A minibinder against a viral tail protein

On one face of this target, a tyrosine sits in a loop just past the end of a strand, its aromatic ring offering a broad surface and its hydroxyl a polar point. A partner there can stack against the ring, hydrogen-bond to it, or do both. The target is a tail protein from a viral metagenome, and the sequence may be only one domain of it.

Target sequence: MFSRAHRHVVNARFPEVIHVDASVRIAQDTLGAVALSMPVFPAVASTSTSDSTEIAFYGDGRNETIYLSPSAPTTVISVSGTVEGYVKTIVAGNGNLTIRRNSDILLNQPTANPDFAMAENDVLKLLCIADGKVQEITRVIALA

The tyrosine is Tyr58. Before it runs the strand Thr53 to Phe57, in which Glu54 supplies a negative charge amid mostly nonpolar neighbors. Ile66 and Leu68 lie on another strand, and Ser80 near the end of a third. The rest of the site is greasier: a helical surface including Val24, Ala27, Leu31, Val34 and Ala35, then a loop from Met38 to Ala45. The binder was a minibinder of 74 residues.

Starting binder sequence: QPNYVLLTDPEDRERDRQGKALARRIREAGRVSPEAVAEVLELAAQMSPEQARHFLELVISVLQEIAERARRAQ

The predicted pose of the binder on its target:
């Protein structure tokens, strides 16, 4: 039988840490079970032509390279989940991807000709400068 | 796998904004209540399964940060 006095002394001394650790464990178990129950999805991004597509990053402040292979013509006009100081590198997996320069996506090209129509294997390296805002570091145009 | 989704529907973009705002509030609070977990699950239920999986994994990562921060303060 647990000592009630000992339990109360322990909880009184470190209540904030005990509550945080216990509530985090319970929450992680609950959310993890739900996440694991979800089906695995193919890496096909968009199924319809769109001039208003957003890339929503979930990398939680990491540098990463992503392949984008939309199944229909797709123009990216916004980003989200961008943490200042991190780099997102985009590789076009097919010829359906266009990235549009605007106030939130600062490509190295004129505003009068804002579209970077990426060919398969073209590369665009973006610096995240704020939430929802990126600036082009460099691009590589695939020769083959 | 990849840590991104492409969002073309305004409703999906709004749910994404709500999810990231909720994750941010939990991170800033430095703790998680049963009410916050219910709110996370209610929002995830309104998402496509792909979006929901990424959102739940984001929240799980935030919770790990909270626990690590609390342990370092000892």
């Amino acid at each position: 039988m647990f000592s009630r006095a000992h339990r109360h002394v322990v909880n009184a001394r470190f209540p904030e840490v005990i509550h945080v650790d216990a509530s985090v464990r319970i929450a992680q178990d609950t959310l993890g079970a739900v996440a694991l129950s979800m089906p695995v999805f193919p890496a096909v991004a968009s199924t319809s032509t769109s001039d208003s597509t957003e890339i929503a990053f979930y990398g939680d402040g990491r540098n990463e390279t992503i392949y984008l292979s939309p199944s229909a013509p797709t123009t990216v006009i916004s980003v989200s989940g961008t943490v200042e100081g991190y780099v997102k590198t985009i590789v076009a997996g097919n010829g359906n991807l266009t990235i549009r320069r605007n106030s939130d996506i600062l490509l190295n090209q004129p505003t009068a000709n804002p579209d970077f129509a990426m060919a398969e294997n073209d590369v665009l390296k973006l610096l995240c400068i704020a939430d929802g805002k990126v600036q082009e570091i460099t691009r590589v145009i695939a020769l083959a | 796998q990849p840590n991104y989704v492409l969002l073309t529907d305004p409703e999906d973009r709004e749910r994404d904004r709500q999810g990231k705002a909720l994750a941010r509030r939990i991170r800033e609070a430095g703790r998680v209540s049963p009410e916050a977990v219910a709110e996370v699950l209610e929002l995830a239920a309104q998402m496509s399964p792909e979006q929901a999986r990424h959102f739940l994994e984001l929240v799980i990562s935030v919770l790990q940060e909270i626990a690590e921060r609390a342990r370092r303060a000892q």

Its first strand paired with the target strand through backbone hydrogen bonds, Val5 with Ala56 and Leu7 with Glu54. Helix 1 lay near Glu54, Tyr58 and Ser80, while helices 2 and 3 covered the target's helical surface. Every structure and every verdict below was computed; no laboratory measurement of affinity supports them. Each variant was built on the template, meaning the best design so far.

The first variant combined three changes: Tyr4 to Glu, Leu63 to Val and Ala70 to Pro. Tyr4, in the binder's strand, packed on target Ile55, Phe57, Ile66 and Leu68, and its side chain hydrogen-bonded to the backbone of Tyr67. Leu63, in helix 3, packed on Val24, Ala27 and Gln28; Ala70, farther along that helix, touched Val20. With these changes, the binder was predicted to bind the target far less avidly, and the template stayed as it was. The model gave no trustworthy placement, so no new contacts can be described. A charged Glu among nonpolar residues is one plausible cause, but the three changes cannot be separated.

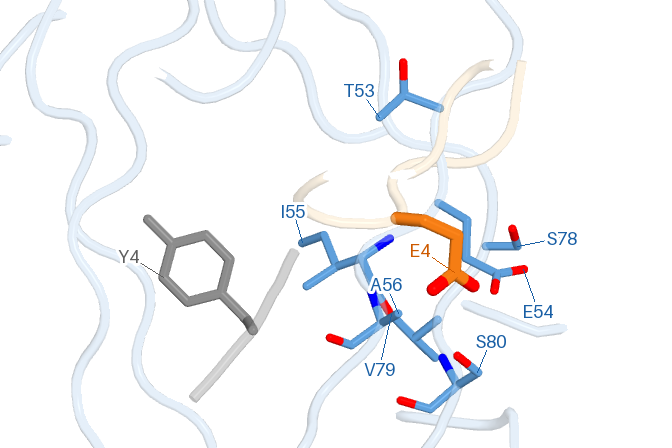
Tyr4 to Glu laid onto the earlier design's pose, with the old side chain gray, the new one orange, and target residues including Glu54, Ile55 and Ala56 blue. The close-ups each come from a single predicted structure, whose polar contacts are dashed; the text counts only contacts that most of the models share.

The next variant carried Lys20 to Gln in helix 1. The Lys side chain hydrogen-bonded to the backbone of Phe57 and to Ser80, and packed on Tyr58. For this binder, the change was predicted to help binding, and Gln20 entered the template. Gln made only slight contact with Phe57, Tyr58, Ser80 and Gly81, so the contacts do not account for the gain. Perhaps a neutral polar side chain suited this spot better than a positive charge.

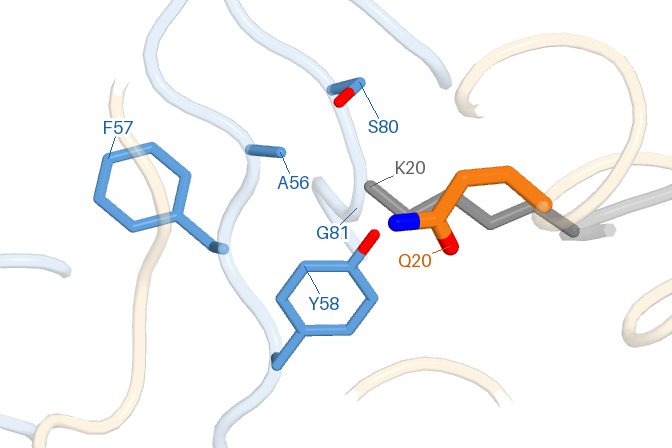
Lys20 to Gln beside target Phe57, Tyr58, Ser80 and Gly81.

His54 to Trp followed, in helix 3, where His54 packed on Tyr58. The modelled interface was likely equal to that of the template, which was kept. Trp54 also packed on Tyr58; one aromatic residue had replaced another against the same partner, which may be why little shifted.

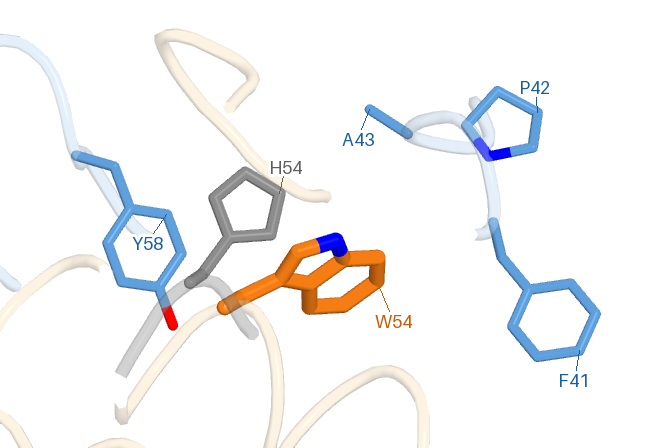
His54 to Trp beside target Tyr58, Phe41, Pro42 and Ala43.

Arg13 to His came next, in helix 1. The Arg side chain hydrogen-bonded to the backbone of Ser52 and packed on Glu54. With His there, the binder was expected to bind the target far less avidly, and the change was dropped. No dependable pose emerged from which to read contacts. The likely reason is that His is shorter and carries a positive charge less reliably, a poor exchange beside an acidic residue.

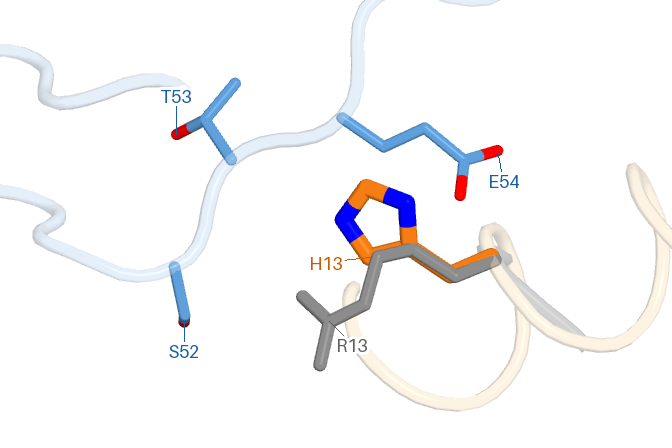
Arg13 to His laid onto the earlier design's pose, near target Ser52, Thr53 and Glu54.

In the strand, Val5 to Ile was tried alone. Val5 shared backbone hydrogen bonds with Ala56 and packed on Tyr58. For this binder, the change was predicted to be binding-neutral, so the template did not move. Ile5 kept both contacts, as might be expected of a side chain only slightly larger and equally nonpolar.

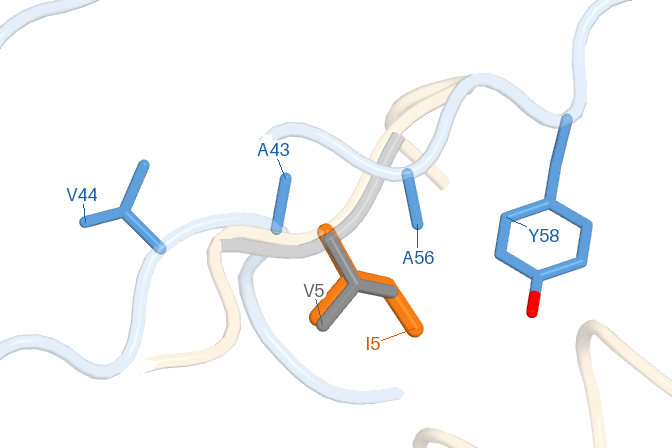
Val5 to Ile beside target Ala43, Val44, Ala56 and Tyr58.

Leu56 to Phe altered the middle of helix 3, where Leu56 packed on Val34 and Ala35. The predicted interface was likely worse than that of the template, and Leu56 remained. Phe56 in fact touched more of the target, reaching Leu31 and Met38 as well, but contacts from binder Pro2, Pro49 and Glu50 to the loop at Phe41 and Ala43 or nearby were lost. The bulkier ring may have crowded its surroundings.

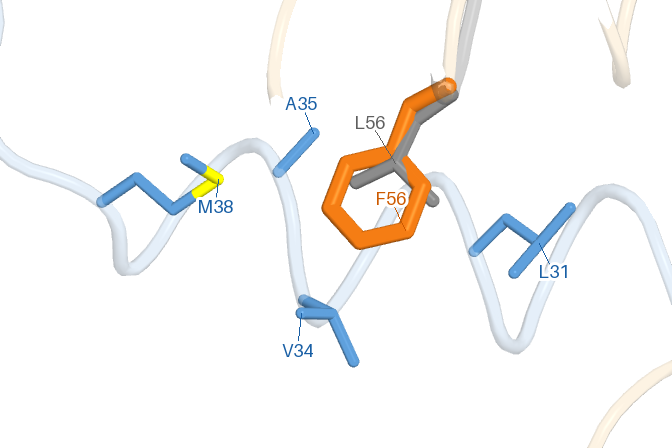
Leu56 to Phe beside target Leu31, Val34, Ala35 and Met38.

Another variant made three changes together: Val5 to Ile, Asp16 to Asn and Arg71 to Tyr. Val5 was placed as before. Asp16, in helix 1, hydrogen-bonded to Tyr58 and Ser80 but also lay close to Glu54, a like charge. Arg71, near the end of helix 3, formed a salt bridge with Asp21. With all three, the binder was predicted to bind the target more avidly, and they joined the template. Ile5 kept its contacts, Asn16 hydrogen-bonded to Glu54, Tyr58 and Ser80, and Tyr71 had no lasting contact with the target. Since Val5 to Ile had been neutral alone on the same template, the gain probably lay with the other two changes or the combination; relief of the repulsion at Glu54 is a reasonable guess.

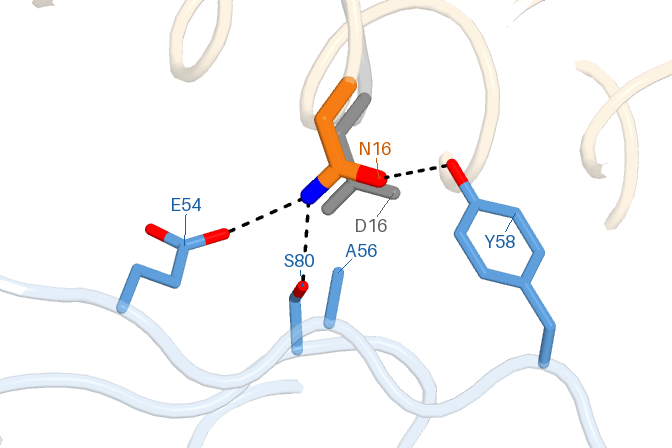
Asp16 to Asn beside target Glu54, Ala56, Tyr58 and Ser80.

Asn3 to Ile changed the loop leading into the strand. Asn3 made backbone hydrogen bonds with Tyr58 and Gly59 and packed on Gly59. For this binder, the change was predicted to hinder binding, and Asn3 was retained. Ile3 kept the backbone bonds and packed on Tyr58 instead, while Pro49 lost its contact with Phe41. These contacts do not explain the result clearly; the loss of a polar side chain may have mattered.

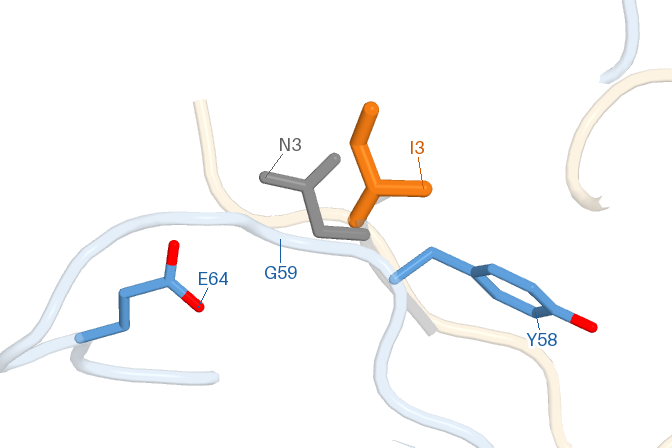
Asn3 to Ile beside target Tyr58, Gly59 and Glu64.

One residue earlier, Pro2 to Leu was tested. Pro2 packed on Ala43. The computed interface was likely worse than that of the template, which kept its Pro. Leu2 packed on Pro42 instead, and Pro49 again lost Phe41, though Arg53 gained contact with Ala35. Both side chains are nonpolar, and the contacts leave the cause open.

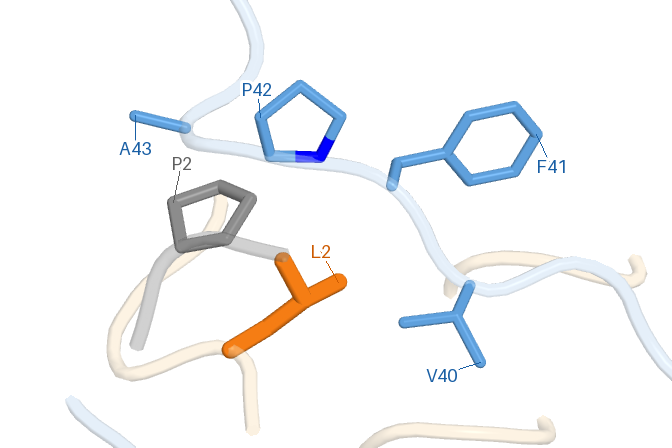
Pro2 to Leu beside target Val40, Phe41, Pro42 and Ala43.

Tyr4 to Trp returned to the strand. In the template Tyr4 packed on Ile66 and Leu68, and its side chain hydrogen-bonded to the backbone of Tyr67. With Trp there, the binder was predicted to bind the target just as before, and the template stood. Trp4 still packed on Ile66 and Leu68 but lost the hydrogen bond; its large aromatic surface may have compensated.

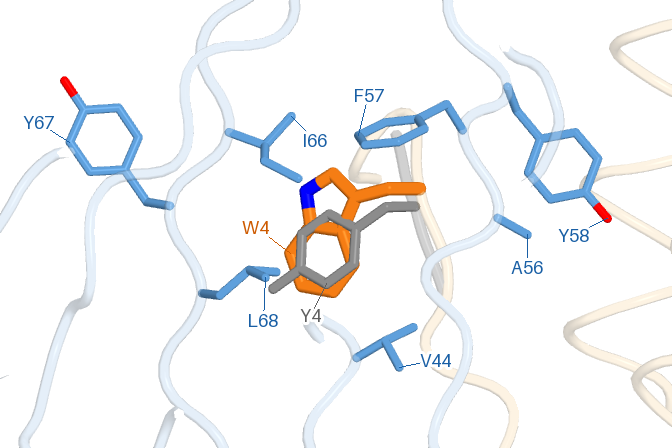
Tyr4 to Trp beside target Ile66, Tyr67, Leu68 and nearby residues.

Tyr71 to Arg restored the original residue at a position where Tyr had no steady contact with the target. For this binder, the change was predicted to be binding-neutral, and Tyr71 stayed. Arg71 re-formed the salt bridge with Asp21, and Leu63 and Ala67 packed on Val24. Evidently that ion pair added little by the model's reckoning, perhaps because exposed charges give up favorable contact with water when they pair.

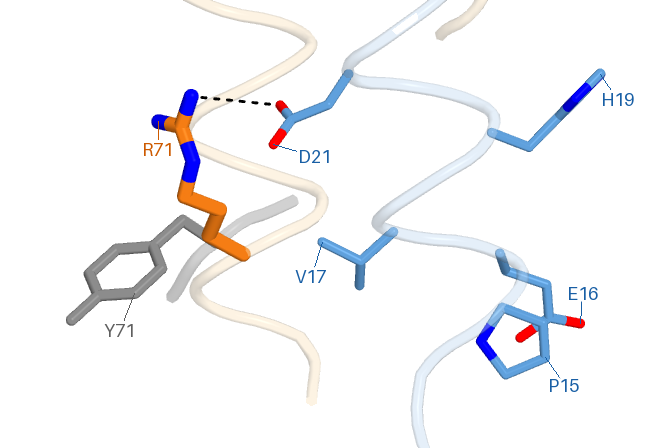
Tyr71 to Arg beside target Asp21, His19 and Val17.

Gln64 to Asn shortened a polar side chain in helix 3 that hydrogen-bonded to Gln28. The modelled interface was likely equal to the template's, and Gln64 was kept. Asn64 made the same hydrogen bond, consistent with the two residues sharing an amide group.

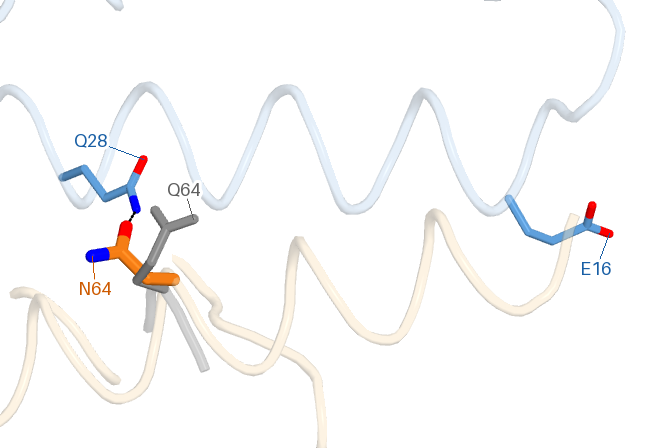
Gln64 to Asn beside target Glu16 and Gln28.

Asn16 to Gly removed the side chain that hydrogen-bonded to Glu54, Tyr58 and Ser80. With Gly there, the binder was predicted to bind the target more avidly, and Gly16 entered the template. Gly16 itself only grazed Tyr58, while Gln20 now packed on Tyr58 and Gly81, and Leu7 on Ala56. The lost hydrogen bonds make the gain surprising; one possibility is that the smaller residue gave its neighbors room.

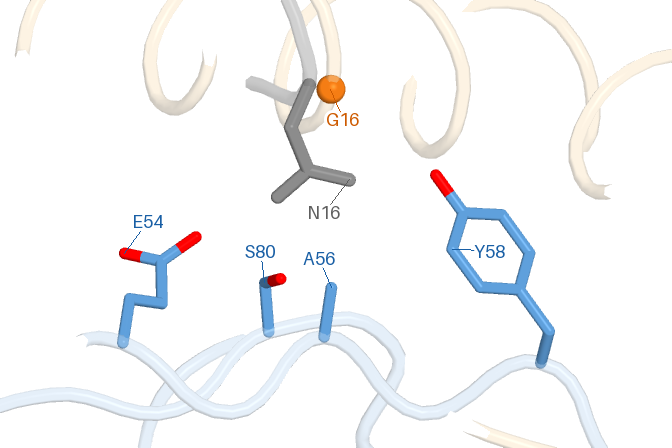
Asn16 to Gly beside target Glu54, Ala56, Tyr58 and Ser80.

His54 to Trp was then tried on this altered template, where His54 still packed on Tyr58. For this binder, the change was now predicted to help binding, and Trp54 was carried forward. Trp54 packed on both Ala56 and Tyr58, Ile5 reached Val44, and the side chains of Thr8 and Gln20 hydrogen-bonded to Thr53 and Ser80. Asn3 lost its backbone bond with Gly59. The larger aromatic surface probably helped, but the same change had been neutral earlier, so its value seems to depend on the surroundings.

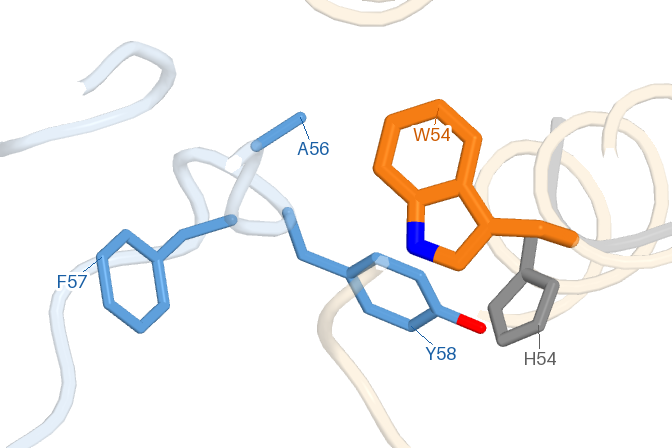
His54 to Trp on the later template, beside target Ala56, Phe57 and Tyr58.

Gln20 to Phe revisited helix 1. Gln20 now hydrogen-bonded through its side chain to the backbone of Phe57 and to Ser80, on which it also packed. The predicted interface was likely far worse than that of the template, and Gln20 was kept. The model could not settle the complex with any confidence. Phe cannot replace the side-chain hydrogen bonds, a probable reason for the failure.

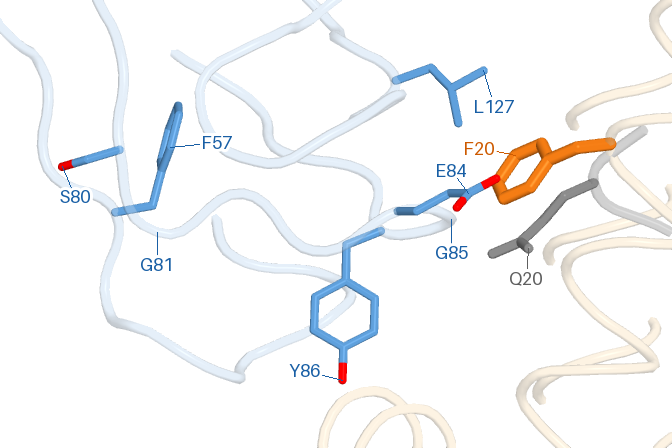
Gln20 to Phe beside target Phe57, Ser80, Gly81 and neighboring residues.

Glu57 to Asp shortened an acidic side chain in helix 3 that made only slight contact with Tyr58. With Asp there, the binder was predicted to bind the target just as before, and the template was unchanged. Asp57 lightly touched Ala35 and Tyr58. The charge was preserved and little contact was at stake, which fits the result.

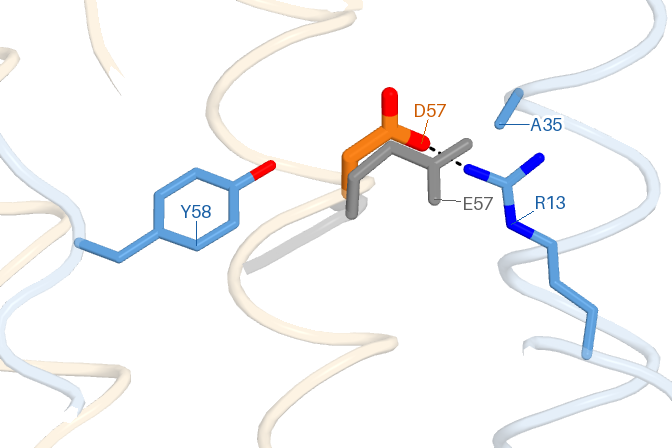
Glu57 to Asp beside target Arg13, Ala35 and Tyr58.

Tyr4 to Met replaced the strand's aromatic residue, which by then packed on Ala43, Phe57, Ile66 and Leu68 and hydrogen-bonded to the backbone of Tyr67. For this binder, the change was predicted to hinder binding severely, and Tyr4 remained. Met4 still packed on Ile55, Phe57, Ile66 and Leu68, but the hydrogen bond was gone, as were those from Thr8 to Thr53 and Gln20 to Ser80. Trp had also lost the Tyr67 bond without penalty, so the missing aromatic ring is the likelier reason.

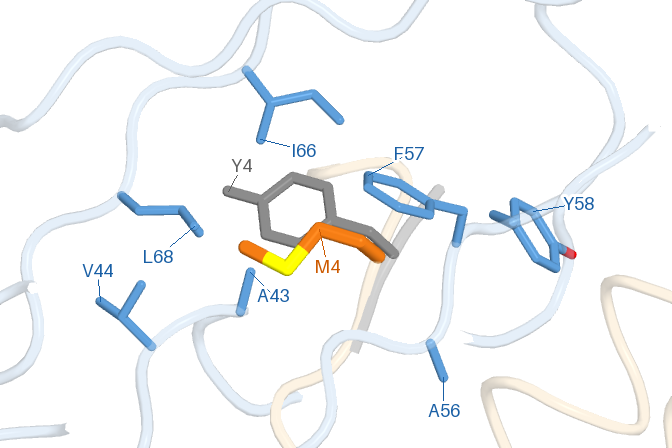
Tyr4 to Met beside target Ala43, Phe57, Ile66, Leu68 and nearby residues.

The best design overall was therefore the template with Trp54. It differed from the start by Val5 to Ile, Asp16 to Gly, Lys20 to Gln, His54 to Trp and Arg71 to Tyr, and was predicted to bind far better than the starting design.

Best binder sequence: QPNYILLTDPEDRERGRQGQALARRIREAGRVSPEAVAEVLELAAQMSPEQARWFLELVISVLQEIAERAYRAQ

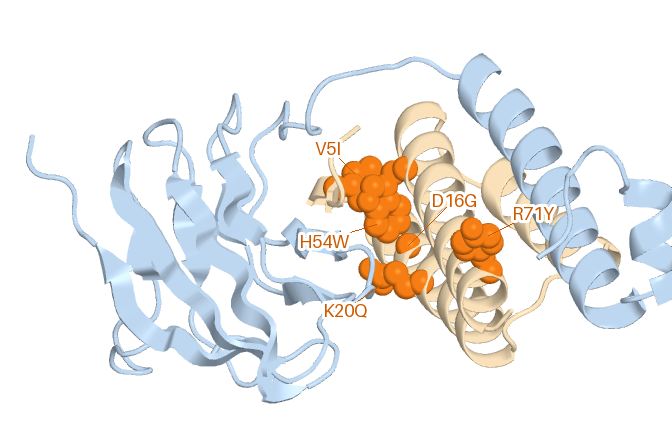
The whole final complex, with the target pale blue, the binder pale orange, and the side chains that differ from the start shown as orange spheres.

What the predictions favor for this target is a strand that pairs with Glu54 to Tyr58, with an aromatic residue at position 4 over Phe57, Ile66 and Leu68. Tyr and Trp were both tolerated there; Met was not, and Glu failed in company with other changes. Position 5 accepts Val or Ile. Near Glu54, the predictions favor keeping Arg13 and avoiding an acid at position 16, where Gly did better than Asn; the case against Asp is less certain because its replacement came with other changes. Position 20 wants a neutral polar side chain such as Gln, in preference to Lys and especially to Phe. Against Tyr58, Trp54 is favored in the final setting, though not in every one. Leu56 suits the helical surface better than Phe, and Pro2 and Asn3 are best left alone. Positions 57, 64 and 71 tolerated the changes tried, so they offer less to gain. The broader lesson is that more contacts did not always mean a better prediction: the fit of size, charge and polarity to each spot appeared to matter more.